# Recognizing a mixed polar and apolar surface on phosphohistidine phosphatase

The site on this Pseudoalteromonas phosphohistidine phosphatase posed a problem of mixed chemistry. Formed largely from loops and helices, it presented leucines and aromatic rings among charged side chains and exposed backbone. An antibody Fv had to cover the apolar groups while compensating the polar ones for any water it displaced.

Target sequence: MALPEKIVLFRHAEKMTGNNPHLTDKGVKRAKKLAVMLAPYKPTSLFSTRYYRTQQTITPLAEHTKLTVLPYNPRELPAFAETLRSLSGTIVVAGHSNTTPELIALLSGHVTHISETEFDKVFVLTPTKTPNTLHWQLDRLSSN

Starting Fv: VH: QVQLQESGAEVMKPGASVKISCKATGYTFTNLYIEWMKQRPGGGLEYIGEIYTANGRAYYNEKFKGKATFTADTSSNTAYMQLSSLTSEDSAVYYCARYQNLQMYWGQGTTLTVSS VL: DIELTQSPATLSVTPGDSVSLSCRASQSVEDFLHWYQQKSHEPPRLLIKYTSDRESGIPSRFSGSGSGTDFTLSINSVETEDFGMYFCGQDFSRPLTFGGGTKLEIK

In silico complex, binder last:
């Protein structure tokens, strides 16, 4: 059926301490940089977990594109990967240091890593589909 | 904001099927999760499931598998829930809702009465 | 499924009384516990999101506290407009679940 043109994935930006923390001022500035960086991709779907830090990271892009940020459950990533593979257009996904690499592996088979101190990594998956195969090219960008 | 308008009250016989609609008005309907809830008189809320309007993928609470079926029509900005093999236990108010800005926005509810 | 158990089922109070409503989850929902008010023949209205974050337009007499599995909605000095049903709900895990409700009624 449908297949996405690109899937862009990143971890939430710098956040305060606590259980469901908001972004720091530095994190807010990074979220705004992400919007500028990603607006040229003309996203058609935006996804985030329900935590403040992930929502706030993707919100400047959502405001710029006038798209609604849709939630996904980080504890149900295989089902979410199936949803992503069935969409068209350019999809942007905000996640966490553990869920973003897991989702990339589920989608593409690529093994990636994000340390707890890294907030700038941006991953871009681009599919190539033949009648019998689906391969994903991984590009690595930075929001610094 | 997108507003949700549900179809009007329904009175149905046992064994029948009914299709409740949920129409988005305001901005465009695309790229929404539409949630469906059931509330029996004097009772609490039950989550039936959800549909992603862009591609029609649905999640059903196990309790409602086989009872409820979701569809969406992006050209008419409308989501639908069909309830099959109606019994008196299906008599309830049914809500659609959407998730936005870290909260749910609810339709006005559709009252379904199943009487023998 | 994460079960939410509300207590008490009914609170009968006089305007001006202060009350606490309890919601207990069968397993941790972190802070993904939300409180709703529902008047007769209306959809639920969000009062408190994420345990303690009061929604815009909600009077300061409403407050929420707790974490993990034990949550409380407090109403300081109940007003006549506060009578109705109160539900907790969680969106930590699917299926979404709601408590059975607490009816706040005039004594």
């Amino acid at each position: 059926m449908a297949l996405p043109e690109k899937i862009v994935l990143f971890r939430h930006a710098e956040k305060m301490t606590g259980n469901n923390p908001h972004l720091t001022d530095k994190g807010v500035k990074r979220a705004k940089k992400l919007a500028v960086m990603l607006a040229p991709y003309k996203p058609t779907s935006l996804f985030s977990t329900r935590y403040y830090r992930t929502q706030q990271t993707i919100t400047p892009l959502a405001e710029h594109t006038k798209l609604t940020v849709l939630p996904y459950n980080p504890r149900e990533l295989p089902a979410f990967a199936e949803t992503l593979r069935s969409l068209s257009g350019t999809i942007v996904v905000a996640g966490h240091s553990n869920t973003t690499p897991e989702l990339i592996a589920l989608l593409s088979g690529h093994v990636t890593h994000i340390s707890e101190t890294e907030f700038d990594k941006v991953f871009v998956l681009t599919p190539t589909k033949t009648p019998n195969t689906l391969h994903w090219q991984l590009d690595r960008l930075s929001s610094n | 904001q997108v507003q949700l308008q549900e179809s009007g009250a329904e009175v149905m016989k046992p064994g029948a099927s009914v299709k409740i609609s949920c129409k988005a008005t305001g901005y465009t309907f695309t790229n929404l999760y539409i949630e469906w809830m059931k509330q029996r008189p004097g009772g609490g809320l039950e989550y039936i499931g959800e549909i992603y309007t862009a591609n029609g993928r649905a999640y059903y609470n196990e309790k409602f598998k086989g009872k409820a079926t979701f569809t969406a029509d992006t050209s008419s900005n409308t989501a639908y829930m069909q309830l099959s093999s109606l019994t008196s236990e299906d008599s309830a108010v049914y809500y659609c809702a959407r998730y936005q800005n870290l909260q749910m926005y609810w339709g006005q509810g559709t009252t379904l009465t199943v009487s023998s | 499924d994460i079960e939410l158990t509300q207590s008490p089922a009914t609170l009968s109070v006089t305007p001006g009384d202060s009350v606490s409503l309890s919601c207990r989850a069968s397993q941790s929902v972190e802070d993904f516990l939300h409180w709703y008010q529902q008047k007769s023949h209306e959809p639920p209205r969000l009062l408190i999101k994420y345990t303690s974050d009061r929604e815009s337009g909600i009077p300061s007499r409403f407050s929420g506290s707790g974490s993990g599995t034990d949550f409380t909605l407090s109403i300081n000095s109940v007003e006549t407009e506060d009578f109705g049903m109160y539900f907790c709900g969680q969106d930590f895990s699917r299926p979404l679940t709601f408590g059975g409700g607490t009816k706040l009624e005039i004594k």

Binder residues carry the prefix H: or L: for the heavy or light chain, target residues have no prefix, and numbering is sequential along each chain. All structures and outcomes were computed, and none was confirmed by experiment.

## 1. H:N31L

The starting Fv served as the first working design. Its H:N31, in CDR-H1, hydrogen-bonded to the backbone of T44. H:N31L rendered the binder far less potent in predicted binding and was discarded.

The mutant could not be placed reliably on the target. A leucine side chain cannot hydrogen-bond, so the loss of a polar partner for the backbone was a plausible cause.

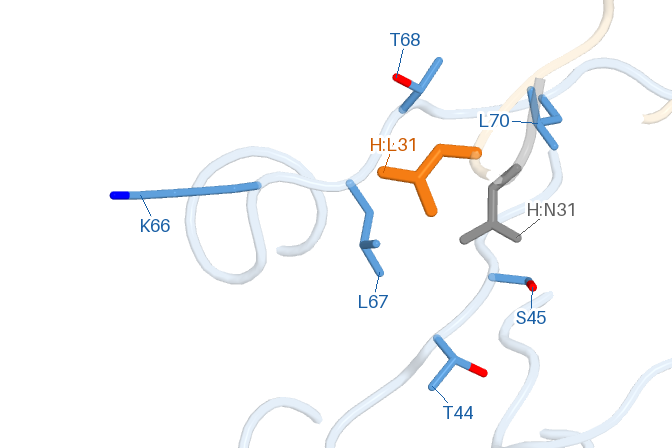
H:N31L laid onto the earlier pose near T44, S45 and T68, with the old side chain gray, the new one orange and target residues blue. Each close-up shows one of several predicted models, with close polar atoms joined by dashes; only those that persist from model to model count as bonds in the text.

## 2. H:A54V

H:A54, in CDR-H2, only grazed L87. Following H:A54V, the complex was predicted to be more stable, and this mutant became the working design.

Valine added apolar bulk but made no persistent contact with the target, so the contacts did not explain the gain.

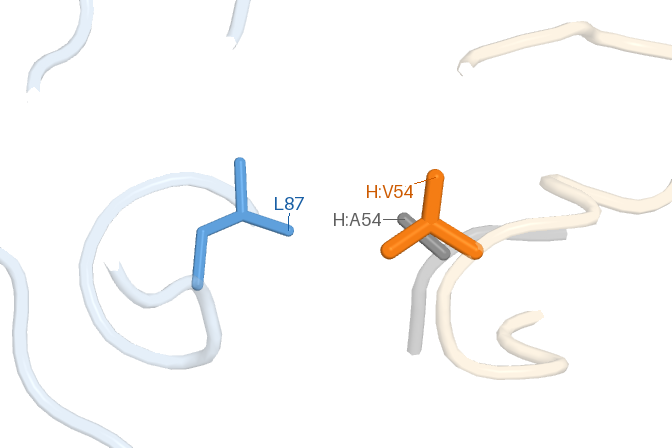
H:A54V beside target L87.

## 3. H:N55I

The neighbouring H:N55 hydrogen-bonded to S86. Predicted affinity after H:N55I was essentially unchanged, and asparagine stayed.

Isoleucine traded that bond for packing against T83 and L87, both of which H:Y52 ceased to cover. Hydrogen bonds appeared from H:N31 to the T68 backbone and from H:Y33 to R50. Gains and losses probably cancelled.

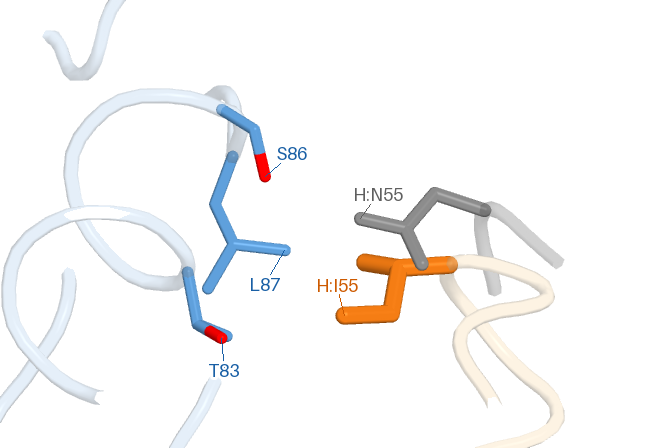
H:N55I with target T83, S86 and L87.

## 4. L:D53E

In CDR-L2, L:D53 lay against the target's Y52 and hydrogen-bonded to it. What L:D53E produced was weaker predicted binding, so aspartate was retained.

Glutamate preserved the hydrogen bond but lost the packing. With the charge unchanged, the extra methylene probably spoiled a close fit against the ring.

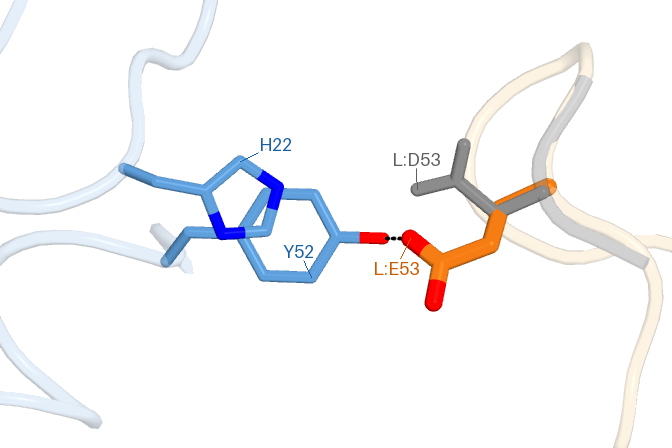
L:D53E with target H22 and Y52.

## 5. H:F29Y and H:V54I

Neither H:F29 in CDR-H1 nor H:V54 in CDR-H2 touched the target consistently. When H:F29Y and H:V54I were applied together, predicted binding went up, and both entered the working design.

The tyrosine rested against K66, L67 and T68, while the isoleucine reached L87. H:N55 also met L87, H:Q100 met T68, and H:Y52 gained a hydrogen bond to the P71 backbone. H:Y52 gave up L87, and H:Y33 left L70. Broader packing may have helped, but the mutations' contributions could not be separated.

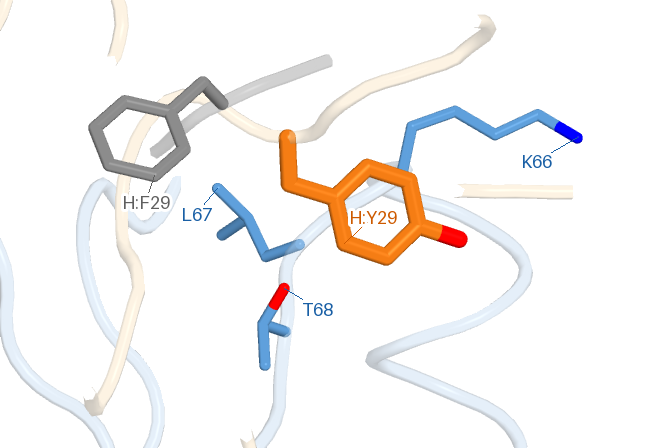
H:F29Y near K66, L67 and T68, with the old binder laid onto the new pose.

## 6. L:F32W and L:D91E

L:F32 in CDR-L1 lay against R50 and Y51, while L:D91 in CDR-L3 packed and formed a salt bridge with R50. Swapped into the working design, L:F32W and L:D91E severely impaired predicted binding and were dropped.

Those contacts survived, and tryptophan even added packing with P74 and a hydrogen bond to Y51. However, L:E30 lost its own bond to Y51, and L:D31 shifted from N20 to N19. The larger side chains may have displaced well-positioned neighbours.

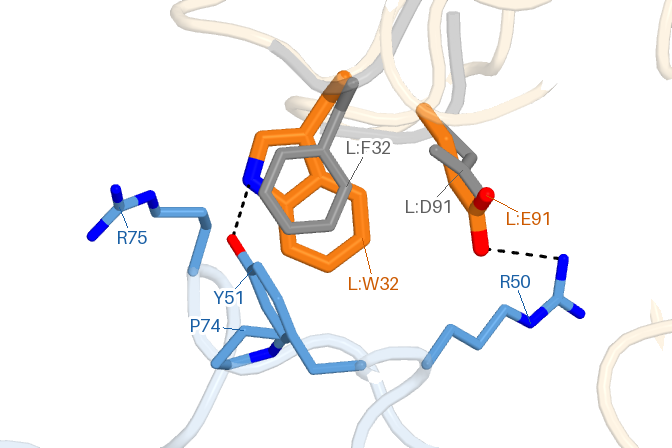
L:F32W and L:D91E near R50, Y51 and P74, with the old binder laid onto the new pose.

## 7. H:Y52F and L:F92W

H:Y52 in CDR-H2 covered F47, L70 and T83 and hydrogen-bonded to the P71 backbone. L:F92 in CDR-L3 held R75 through packing and its own backbone hydrogen bond. H:Y52F with L:F92W rendered the binder less potent in the prediction, and neither was kept.

Tryptophan preserved the R75 contacts, but phenylalanine lost L70 and the bond to P71. H:N31 also released T44, and H:R57 left E82. The missing hydroxyl was a plausible cause, although it was not tested alone.

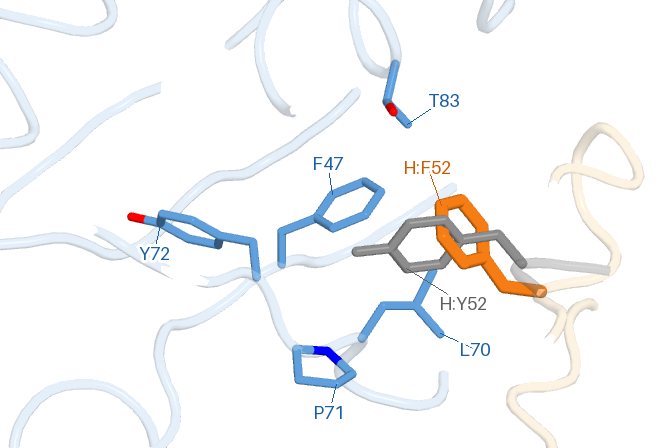
H:Y52F among target F47, L70, P71 and T83.

## 8. H:Y29S

H:Y29 lay along K66, L67 and T68. Following H:Y29S, the modelled complex was about equally stable, and tyrosine remained.

Serine merely brushed K66 and T68, suggesting that the ring's packing contributed little.

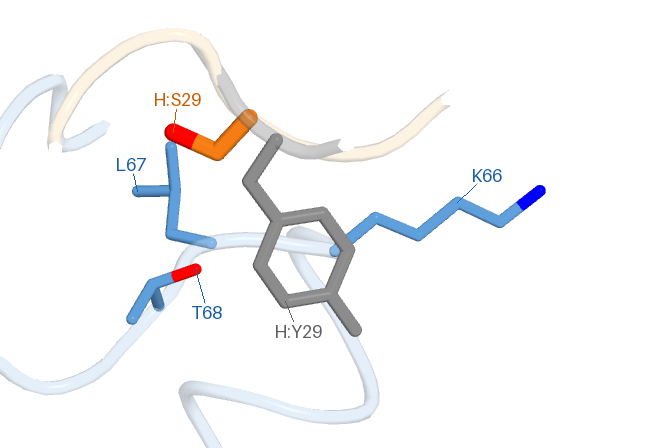
H:Y29S with target K66, L67 and T68.

## 9. L:F32Y and L:D91R

L:F32 contacted R50 and Y51, and L:D91 paired with the charge of R50. Predicted affinity after L:F32Y and L:D91R was sharply reduced, and the mutant was set aside.

No dependable bound structure emerged. Replacing the acidic partner of R50 with another arginine probably introduced repulsion, though an effect of the new hydroxyl at L:32 could not be excluded.

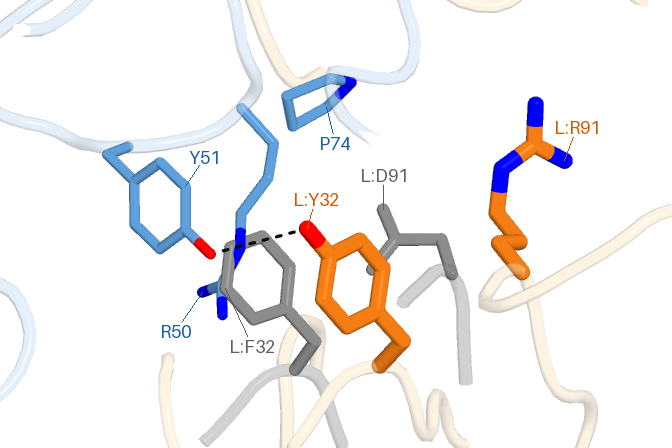
L:F32Y and L:D91R with target R50, Y51 and P74.

## 10. H:Y33N

H:Y33, in CDR-H1, rested on P71. What H:Y33N produced was tighter predicted binding, and the mutation joined the working design.

Asparagine still rested on P71, so the contacts offered no explanation. A small amide may simply have been easier to accommodate than the ring.

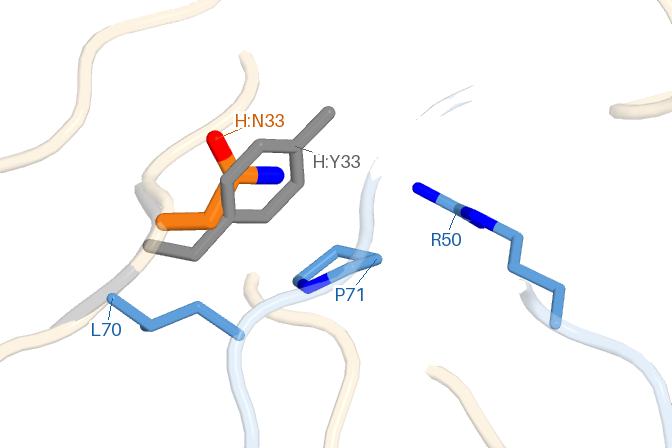
H:Y33N with target R50, L70 and P71.

## 11. L:R94Y

L:R94, in CDR-L3, lay against E76 and formed a salt bridge with it. When L:R94Y was applied, computed binding went down, so arginine stayed.

Tyrosine settled against N73 instead, and the L:F92 backbone lost a hydrogen bond to that residue. Neutral packing apparently could not replace the charge pair.

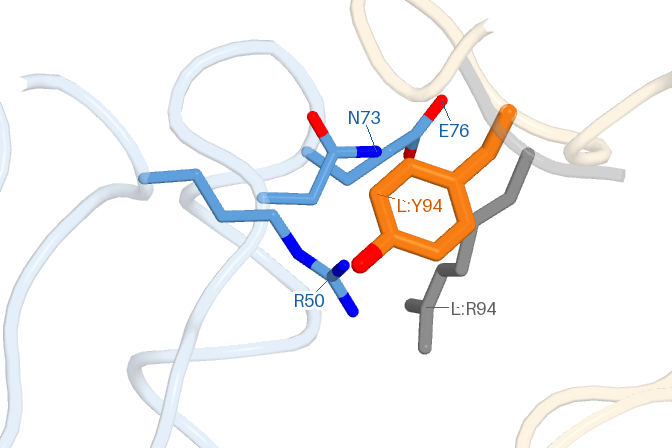
L:R94Y with target R50, N73 and E76.

## 12. H:R57L and H:Y59D

In CDR-H2, H:R57 lay across the helical residues E82 and T83, while H:Y59 scarcely reached E76. Introduced into the working design, H:R57L and H:Y59D impaired predicted binding and were not retained.

Leucine kept only T83, and aspartate found no lasting partner. H:I54 lost L87 and L:F92 its bond to N73, although H:N31 engaged T68. Making the loop more negative near E76 and E82 was probably unfavourable, but either mutation could have been responsible.

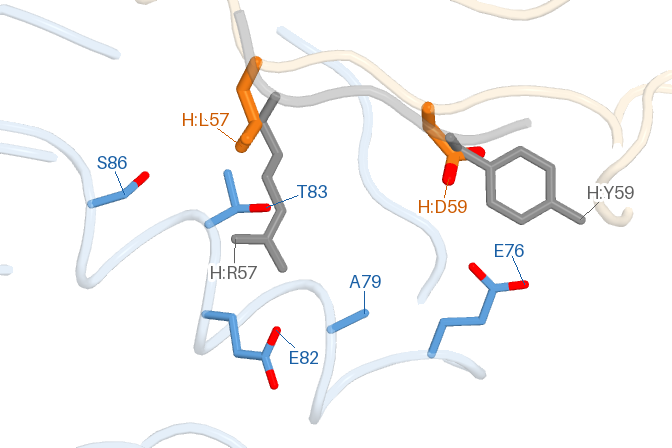
H:R57L and H:Y59D with target E76, E82 and T83.

## 13. H:Y99N

H:Y99, in CDR-H3, packed against R50 and P71. H:Y99N rendered the binder neither appreciably more nor less potent in the prediction, and tyrosine was kept.

Asparagine hydrogen-bonded to R50 through side chain and backbone. H:Q100 and H:N101 bonded to the V69 backbone, and H:N31 reached L70. These largely polar gains seemed to offset the lost ring.

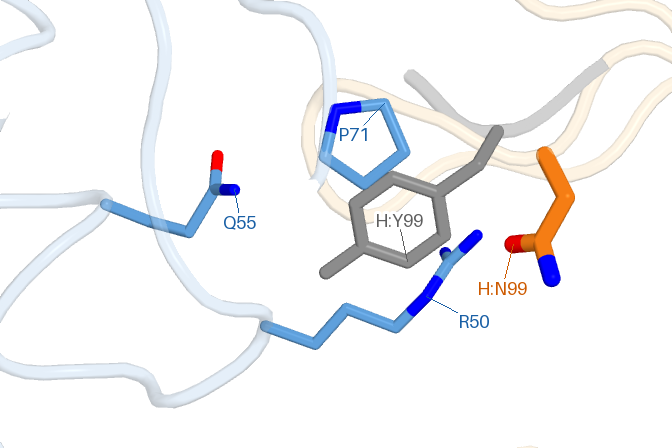
H:Y99N with target R50, Q55 and P71.

## 14. H:Y29R

H:Y29 still contacted K66, L67 and T68. Following H:Y29R, the complex was predicted to be about as stable as before, leaving the working design unchanged.

Arginine made no sustained contact, while H:T30 gained a hydrogen bond to T68. The ring again appeared dispensable.

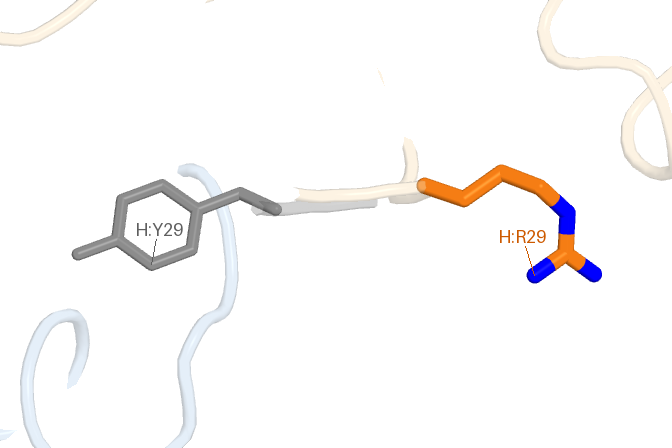
H:Y29R, with the old binder laid onto the new pose and no target residue near enough to draw.

## 15. H:Y29F and H:Y52S

H:Y29 lay along K66 to T68, and H:Y52 engaged F47, L70, T83 and the P71 backbone. Predicted affinity after H:Y29F and H:Y52S was greatly reduced, and both were discarded.

Phenylalanine only skimmed K66, and serine held no stable contact. H:I54 reached L70, but H:R57 lost E82 and L:F92 its bond to N73. The tolerance of H:29 pointed to removal of the H:52 ring as the likelier cause, without proving it.

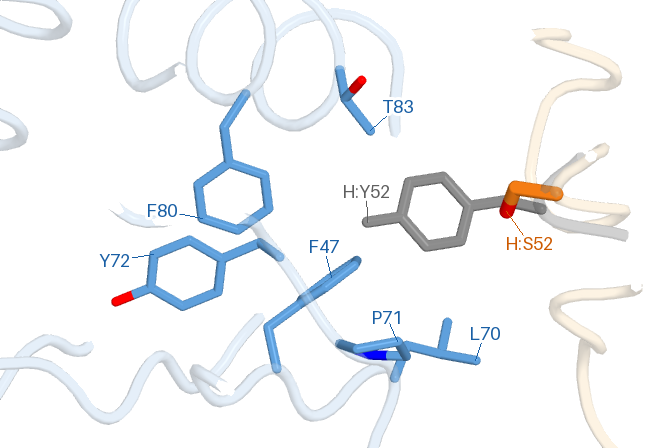
H:Y52S among target F47, L70, P71 and T83.

## 16. H:Y29L

Leucine replaced the H:Y29 ring that lay against K66, L67 and T68. What H:Y29L produced was essentially unaltered predicted binding, and it was not adopted.

Leucine did not engage the target consistently. Like serine and arginine, it suggested that little depended on this side chain.

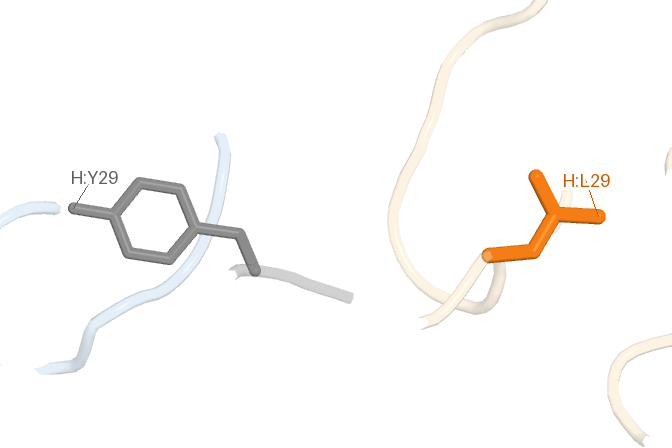
H:Y29L, with the old binder laid onto the new pose and no target residue within drawing range.

## What the target favoured

The best design carried H:F29Y, H:Y33N and H:A54I. Its interface was modelled with confidence, and it was predicted to bind far better than the starting Fv.

Final Fv: VH: QVQLQESGAEVMKPGASVKISCKATGYTYTNLNIEWMKQRPGGGLEYIGEIYTINGRAYYNEKFKGKATFTADTSSNTAYMQLSSLTSEDSAVYYCARYQNLQMYWGQGTTLTVSS VL: DIELTQSPATLSVTPGDSVSLSCRASQSVEDFLHWYQQKSHEPPRLLIKYTSDRESGIPSRFSGSGSGTDFTLSINSVETEDFGMYFCGQDFSRPLTFGGGTKLEIK

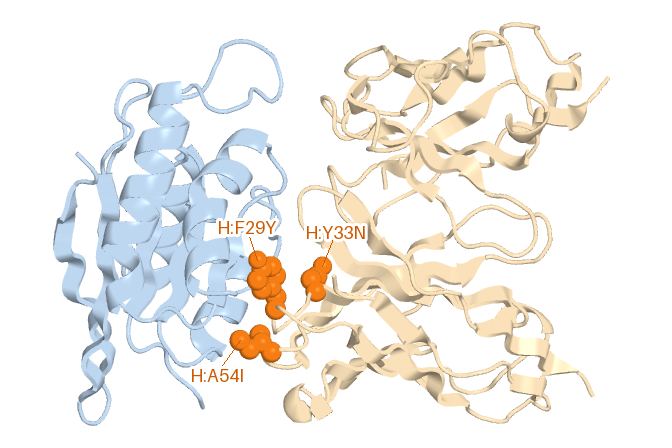
The final complex, with the target pale blue, the binder pale orange and side chains that differ from the start as orange spheres.

The predictions favoured complementary charges: L:D91 and H:E35 against R50, and L:R94 against E76. They also favoured tyrosine at H:52, covering F47, L70 and T83 while bonding to the P71 backbone, and asparagine at H:31 as a backbone partner. A small amide suited H:33, a branched apolar residue suited H:54 near L87, and aspartate suited L:53 better than glutamate. The evidence for H:52 and L:91 came from paired mutations, and H:E35 was never varied.

H:29 accepted diverse side chains, while H:55 and H:99 could exchange packing and hydrogen bonding. The predictions argued against removing the polar group at H:31, stripping the H:52 ring, enlarging L:32 and L:91 together, placing positive charge beside R50, or removing it near E76 and E82.